Substitutions in a minibinder against a DUF4442 domain-containing protein

The target is a DUF4442 domain-containing protein, with the sequence: MTEKSMLQKVYAQVDKLPTPLKTRAFTLLFGRAVKYFKTSGLKFEWIEPNHSIVVIKNRPTVQNHIGTVHAVAMIMIAESATGALVGLNVPANAIPVIKRMEVDYRKRAAGDMKAEAMLTQEQITMMQTEERGEVDVAVTITDGESKEPIFVRAIWAWTPKRKG

The starting binder has 89 residues: QLFAGMSGAQLFKFLAVLPMLIFGDEDEDFLEELLDDDDDDLDDEEREEARAFWAELRRLSPEERERKYEELVELARERVRRRDRDDDR

All structures here are computer models, and all effects on binding are predicted from them rather than measured.

Variant 1. Leu18 changes to Met and Val73 to Trp. The predicted outcome is a large loss of affinity. In the starting binder, Leu18 in helix 1 rests against the target's Gln13 and Leu29, and Val73 in helix 4 against its Lys16 and Leu17. The variant has no reliably modelled binding arrangement. The flexible Met may fit less snugly, or the bulky Trp may lack room, but their effects cannot be separated. The starting design remains the current lead.

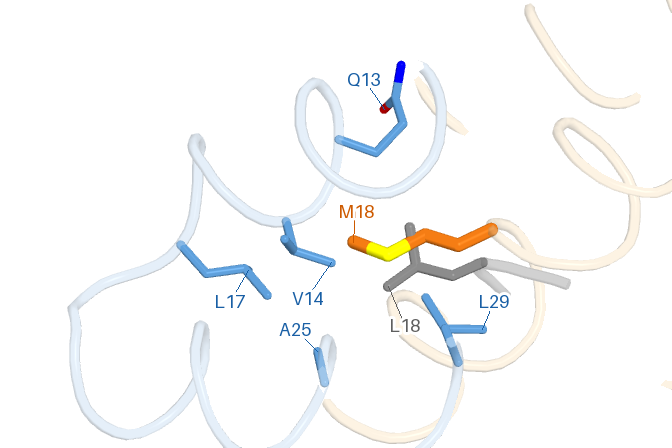
Leu18 to Met near target Gln13, Ala25 and Leu29, with the old side chain in gray, the new one in orange and target residues in blue. Throughout, dashed lines are the polar contacts of just the one model drawn; the discussion ignores those that don't recur across predictions.

Variant 2. Changing Gln1 to Leu may leave the binder about as potent as the current lead, according to the prediction. Gln1, in the binder's opening loop, has no consistent contact with the target, and Leu only grazes target Arg24. Elsewhere, binder Tyr69 loses contact with target Leu17. A terminal side chain that buries so little probably has little to contribute, and the substitution is not kept.

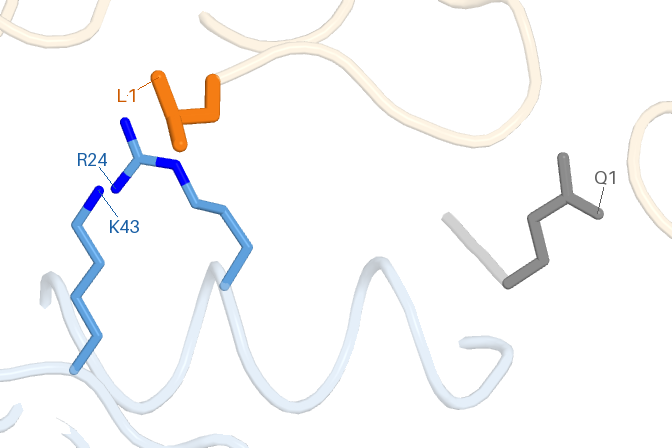
Gln1 to Leu near target Arg24 and Lys43, with the old binder superimposed on the new pose.

Variant 3. Phe3 to Tyr, together with Asp25 to Gln, appears to have little effect on predicted binding. In the binder's opening loop, Tyr3 lies against the target's Pro20 and Leu21 just as Phe did. Gln25, in the loop after helix 1, gives up the salt bridge that Asp made with target Arg32, and binder Tyr69 again loses target Leu17. The salt bridge seems dispensable in this combination. Neither substitution is carried forward.

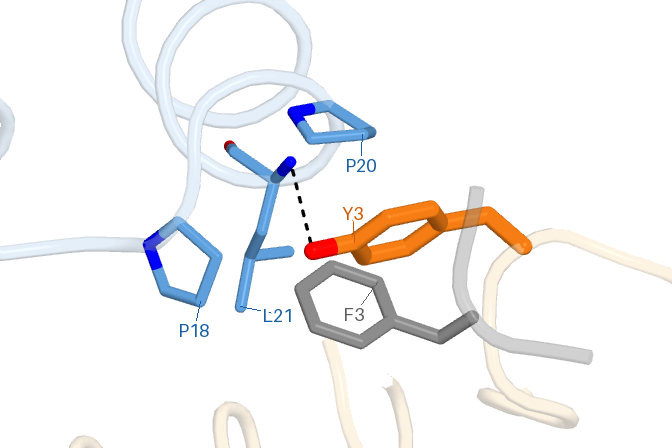
Phe3 to Tyr beside target Pro18, Pro20 and Leu21.

Variant 4. With Phe3 changed to Glu, the binder is expected to hold the target about as firmly as the current lead does. The aromatic ring covered the target's Pro20 and Leu21, whereas the charged Glu makes no lasting contact. Since losing the ring costs so little, this loop contact is probably peripheral. The lead keeps Phe3.

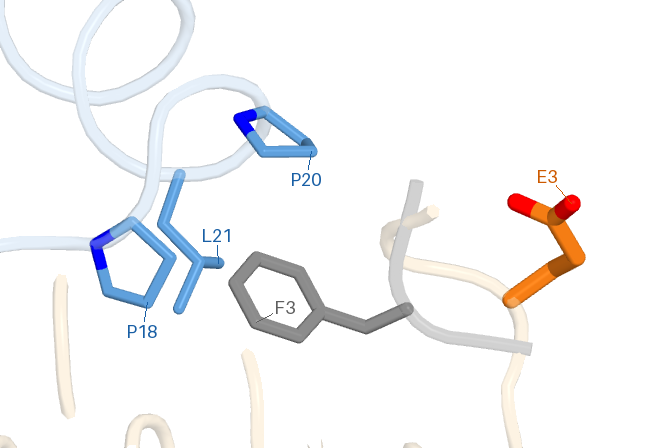
Phe3 to Glu beside target Pro18, Pro20 and Leu21.

Variant 5. The computed outcome of Ile22 to Asn is a loss in engagement of the target. Ile22, in binder helix 1, sits against the target's Val10 and Gln13; with Asn, the binder cannot be placed with confidence. A short polar amide is a poor partner for valine, so the likely cause is lost hydrophobic packing. Ile22 stays.

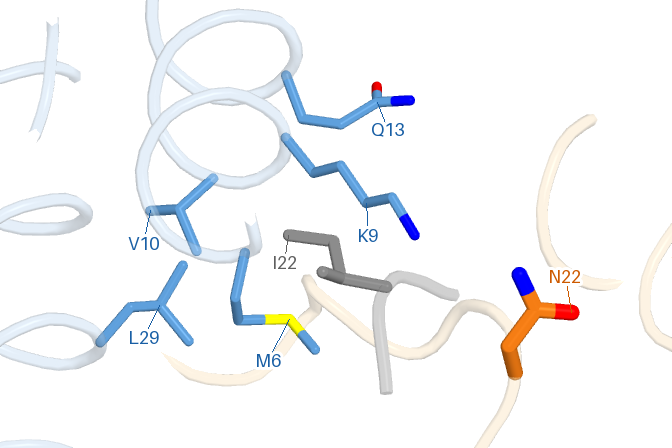
Ile22 to Asn near target Val10, Gln13 and Leu29, with the variant superimposed on the earlier design's pose.

Variant 6. Pro19 changes to Ile, and the prediction is essentially no change in affinity. Pro19, in binder helix 1, touches target Leu29, while Ile finds no stable partner. The binder's Leu15 and Phe30 take up contact with Leu29 instead, and the salt bridge to target Arg32 passes from binder Asp25 to Asp27. Binder Phe23 loses target Val10, and binder Tyr69 loses target Leu17. These gains and losses may roughly cancel, and the lead is unchanged.

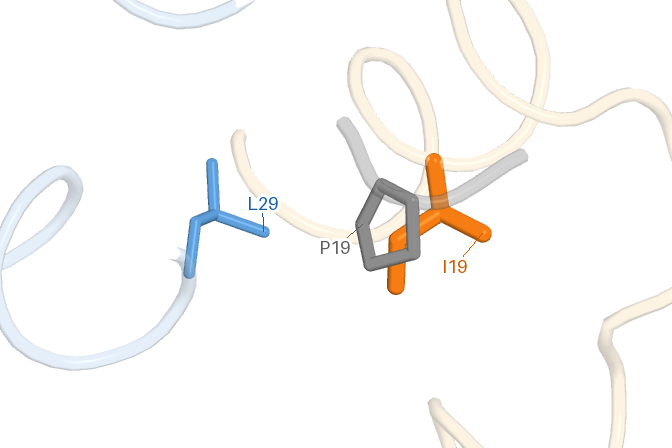
Pro19 to Ile beside target Leu29.

Variant 7. Tyr69 to Asp may render the binder less potent, as modelled against the current lead. Tyr69, in binder helix 4, hydrogen bonds to the backbone of target Gln13 and lies against both Gln13 and target Leu17. The Asp variant yields no dependable model of the complex. Asp probably lacks the reach for that hydrogen bond, and it offers a charge in place of a broad ring. Tyr69 is retained.

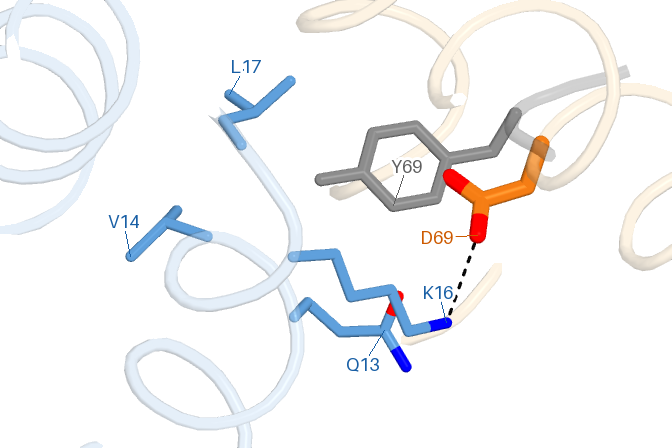
Tyr69 to Asp near target Gln13, Lys16 and Leu17.

Variant 8. Leu18 to Glu, combined with Ala76 to Val, appears to impair predicted binding severely. The binder's Leu18 contacts target Gln13 and Leu29, and its Ala76, in helix 4, sits against target Pro18. How the variant would dock is uncertain. Burying a carboxylate beside a leucine is generally costly, and the branched Val could crowd the proline, so either substitution might be responsible. Both are dropped.

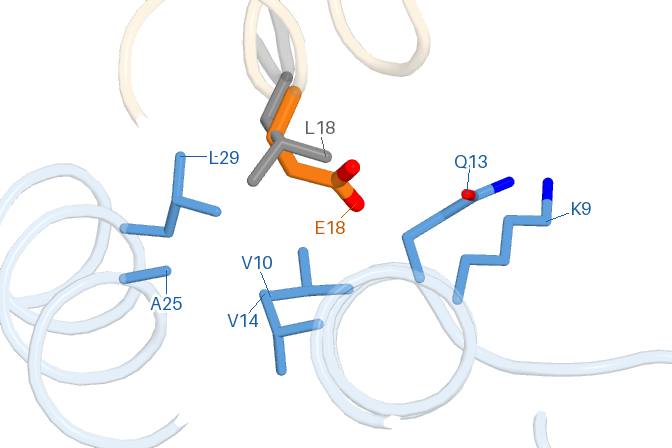
Leu18 to Glu near target Val10, Gln13, Val14 and Leu29.

Variant 9. With Asp37 changed to Tyr, the binder is predicted to hold the target more firmly. Asp37, in the loop after binder helix 2, only brushes target Lys38. Tyr lies against target Leu28 and hydrogen bonds to the backbone of target Arg24 and Leu28. New salt bridges also join binder Glu33 to target Lys38 and binder Asp38 to target Arg24. The ring and hydroxyl plausibly anchor this acidic loop, helping its neighbors meet the target's positive charges. This variant becomes the current lead.

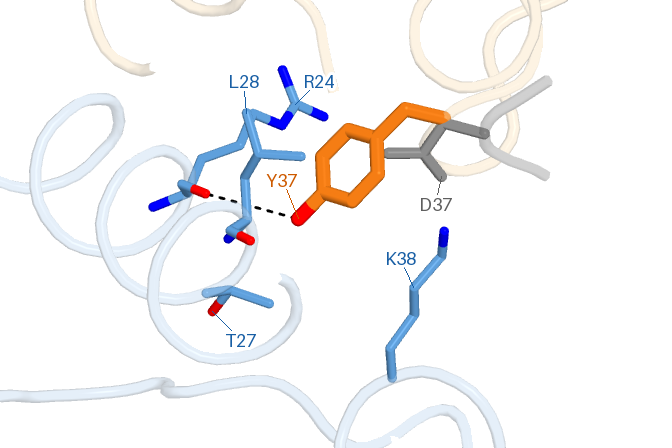
Asp37 to Tyr near target Arg24, Thr27, Leu28 and Lys38.

Variant 10. For Asp25 to Thr with Glu70 to Asp, the modelled outcome is poorer engagement of the target. Binder Thr25 still touches target Arg32 but cannot form a salt bridge. In binder helix 4, Glu70 paired with target Lys16, which the shorter Asp scarcely reaches. The loss of these charge pairs may explain the decline. Variant 3 tolerated losing the Asp25 bridge, which casts some suspicion on position 70 without isolating it. Neither substitution is kept.

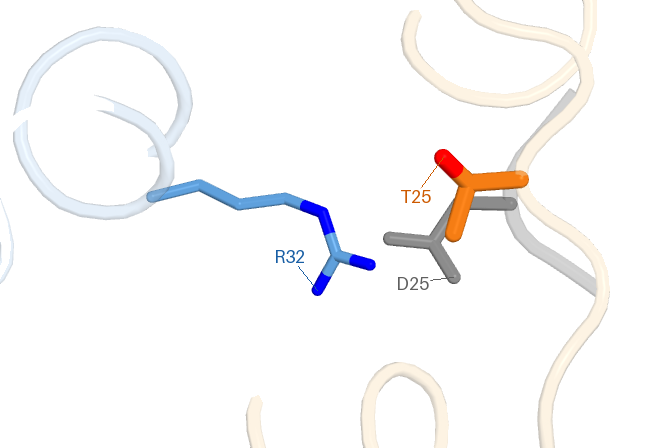
Asp25 to Thr beside target Arg32.

Variant 11. Tyr69 changes to Leu, with a large predicted loss of affinity. The binder's Tyr hydrogen bonded to the backbone of target Gln13 and covered Gln13 and target Leu17; Leu makes only glancing contact with Gln13. Binder Phe3 also loses target Pro18, and binder Phe23 loses target Leu29. Together with the Asp variant, this suggests that the site needs tyrosine's length, ring and hydroxyl, and that hydrophobicity alone is insufficient. The lead keeps Tyr69.

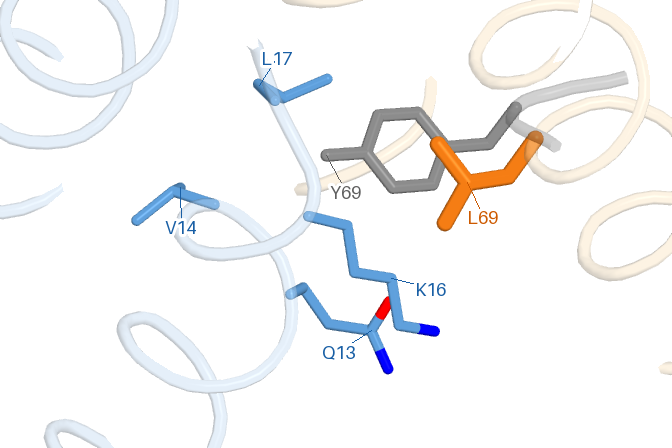
Tyr69 to Leu near target Gln13, Lys16 and Leu17.

Variant 12. Leu18 to Tyr and Ala76 to Leu together may make the binder far less potent, by the prediction. In the current lead, Leu18 meets target Leu29 and Ala76 meets target Pro18. Both replacements are larger, and no trustworthy bound pose emerges, possibly because of crowding. Met, Glu and Tyr at binder position 18 have each accompanied a large loss, but always alongside another substitution, so that position cannot be singled out. The lead stands.

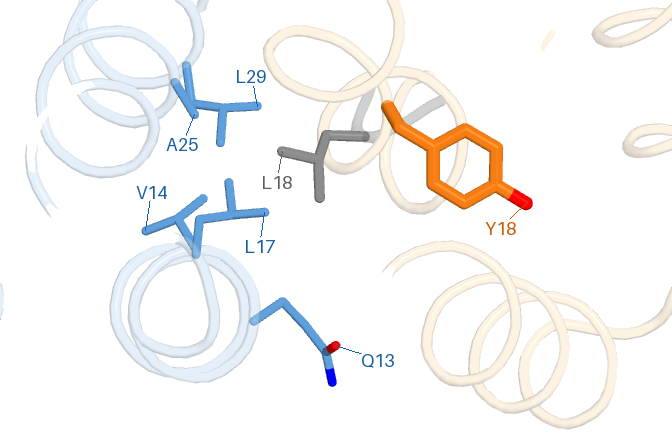
Leu18 to Tyr near target Gln13, Ala25 and Leu29.

Variant 13. Glu66 to Gln, paired with Arg77 to Trp, appears to improve computed binding. Both lie in binder helix 4. Glu66 had no regular partner, whereas Gln hydrogen bonds to target Gln13. Trp77 preserves the hydrogen bond that Arg made to the backbone of target Lys16, and also settles against target Leu17 and Pro18. An indole suits such a site because it combines a hydrogen bond donor with a wide nonpolar face. Either substitution or both may supply the gain, and both enter the new current lead.

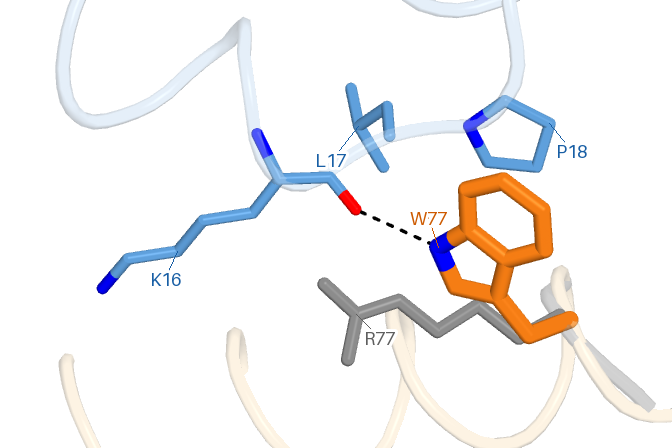
Arg77 to Trp beside target Lys16, Leu17 and Pro18.

Variant 14. With Pro19 changed to Ile in this lead, the binder is expected to hold the target much less firmly. Pro19 now contacts the target's Leu28 and Leu29, while Ile meets its Arg32 instead. The binder's Leu15, Phe23 and Leu34 lose target Arg24, Leu29 and Leu28, respectively. New contacts from its Leu15 to target Leu29, Ile22 to target Met6 and Tyr37 to target Lys38 evidently do not compensate. The same substitution was neutral in variant 6, so the proline may matter more once the surrounding packing has changed. Pro19 stays.

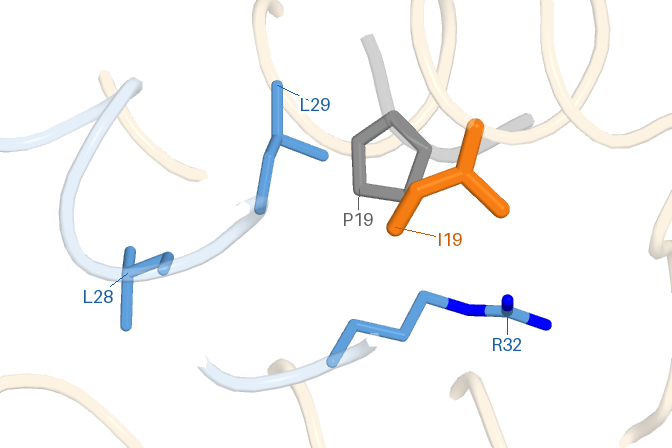
Pro19 to Ile near target Leu28, Leu29 and Arg32.

Variant 15. The predicted outcome of Phe23 to Ala is weaker engagement of the target. Phe23, in binder helix 1, spans the target's Met6, Leu29 and Arg32. Ala touches only target Lys9, and the binder shifts. Its Phe12 gains target Arg24 and Ala25, and its Leu15 replaces Phe14 against target Leu17, while its Phe3 leaves target Pro20 and Leu21. The large ring probably helps hold the helix in register. The substitution is not adopted.

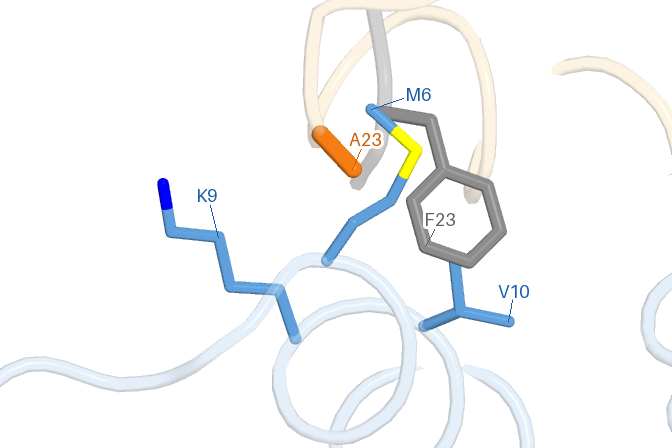
Phe23 to Ala near target Met6, Lys9 and Val10, with the old binder superimposed on the new pose.

Variant 16. Ala16 changes to Asn, and a loss of affinity is predicted. Ala16, in binder helix 1, has no persistent target contact, but Asn meets the target's Ala25 and Leu28 as the binder moves to a different position. Binder Phe12 gains target Leu21 and Arg24, Leu15 again replaces Phe14 against target Leu17, and binder Phe3 loses target Pro20 and Leu21. Asn favors helices less than Ala and is a polar partner for these nonpolar residues, which may explain why added contact does not help. Ala16 remains.

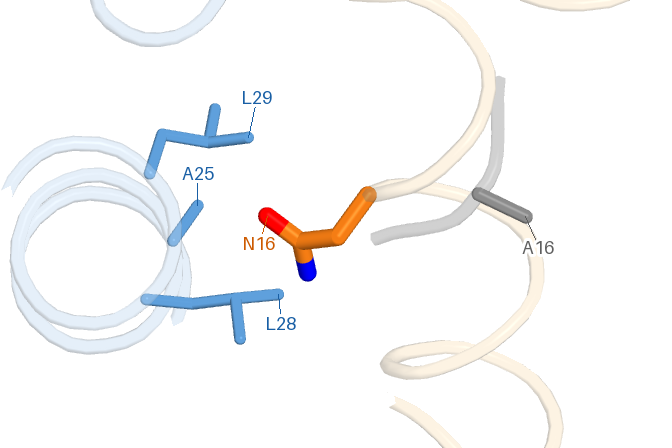
Ala16 to Asn near target Ala25, Leu28 and Leu29, with the old binder superimposed on the new pose.

Variant 17. Phe23 to Glu with Asp38 to Asn may render the binder far less potent than the current lead, as computed. Binder Glu23 still touches target Met6 and forms a salt bridge with target Arg32, but no longer covers target Leu29. In the binder's acidic loop, neutral Asn38 gives up the salt bridge to target Arg24. Binder Leu15 also loses Arg24, binder Pro19 loses target Leu28, and binder Tyr37 loses its hydrogen bond to the Leu28 backbone. The new charge pair seems a poor exchange, although the loss cannot be divided between the substitutions. Neither is kept.

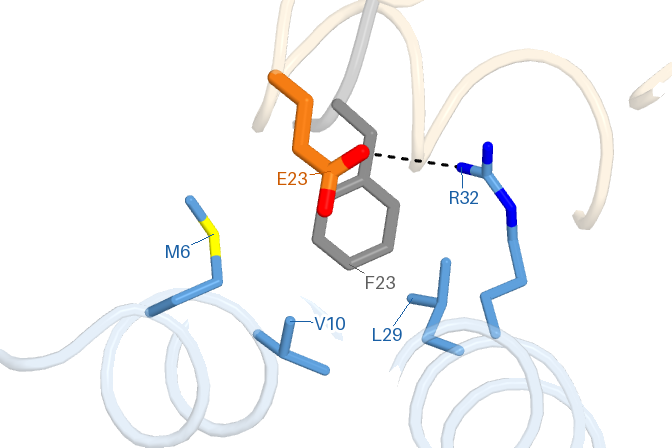
Phe23 to Glu near target Met6, Val10, Leu29 and Arg32.

The best design overall is variant 13, which carries Asp37 to Tyr, Glu66 to Gln and Arg77 to Trp. Its interface is modelled with confidence, and it is predicted to bind far better than the starting design. Its sequence is: QLFAGMSGAQLFKFLAVLPMLIFGDEDEDFLEELLDYDDDDLDDEEREEARAFWAELRRLSPEERQRKYEELVELAWERVRRRDRDDDR

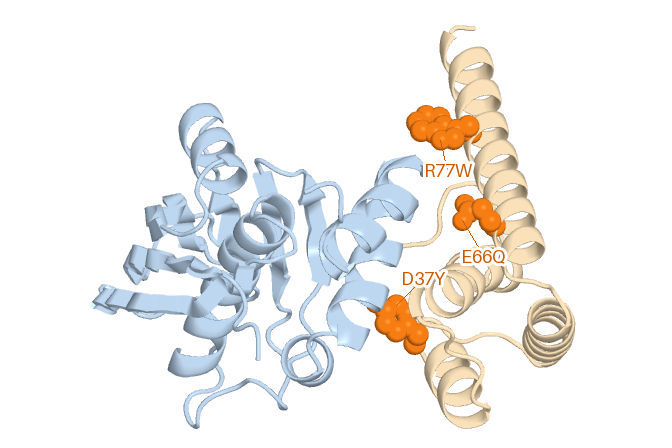
The whole final complex, with the target in pale blue, the binder in pale orange and the side chains that differ from the start as orange spheres.

Against this target, the predictions favor a hydrophobic helix laid across its Met6, Val10, Ala25, Leu28 and Leu29. The binder's Leu15, Leu18, Pro19, Ile22 and Phe23 form that face. Single substitutions support a nonpolar side chain at position 22, a large ring at 23, proline at 19 in the final setting, and the small Ala at neighboring position 16. Keeping Leu18 is prudent, though the evidence comes only from paired substitutions.

The predictions also favor aromatic side chains that pack against the target while hydrogen bonding to its backbone: binder Tyr69 at target Gln13 and Tyr37 at target Leu28. Binder Trp77 does the same around target Lys16 to Pro18, though its benefit is seen only together with Gln66, which bonds to target Gln13. The binder's acidic Asp25, Glu33 and Asp38 complement the target's Arg32, Lys38 and Arg24, but a salt bridge is not always essential, and binder positions 1 and 3 tolerated change in the starting design.

The models argue against putting polar or charged groups on the hydrophobic face, shortening Phe23 or Tyr69 and, less certainly, enlarging Val73 or Ala76. A substitution that looks harmless in one lead should be checked again in the next.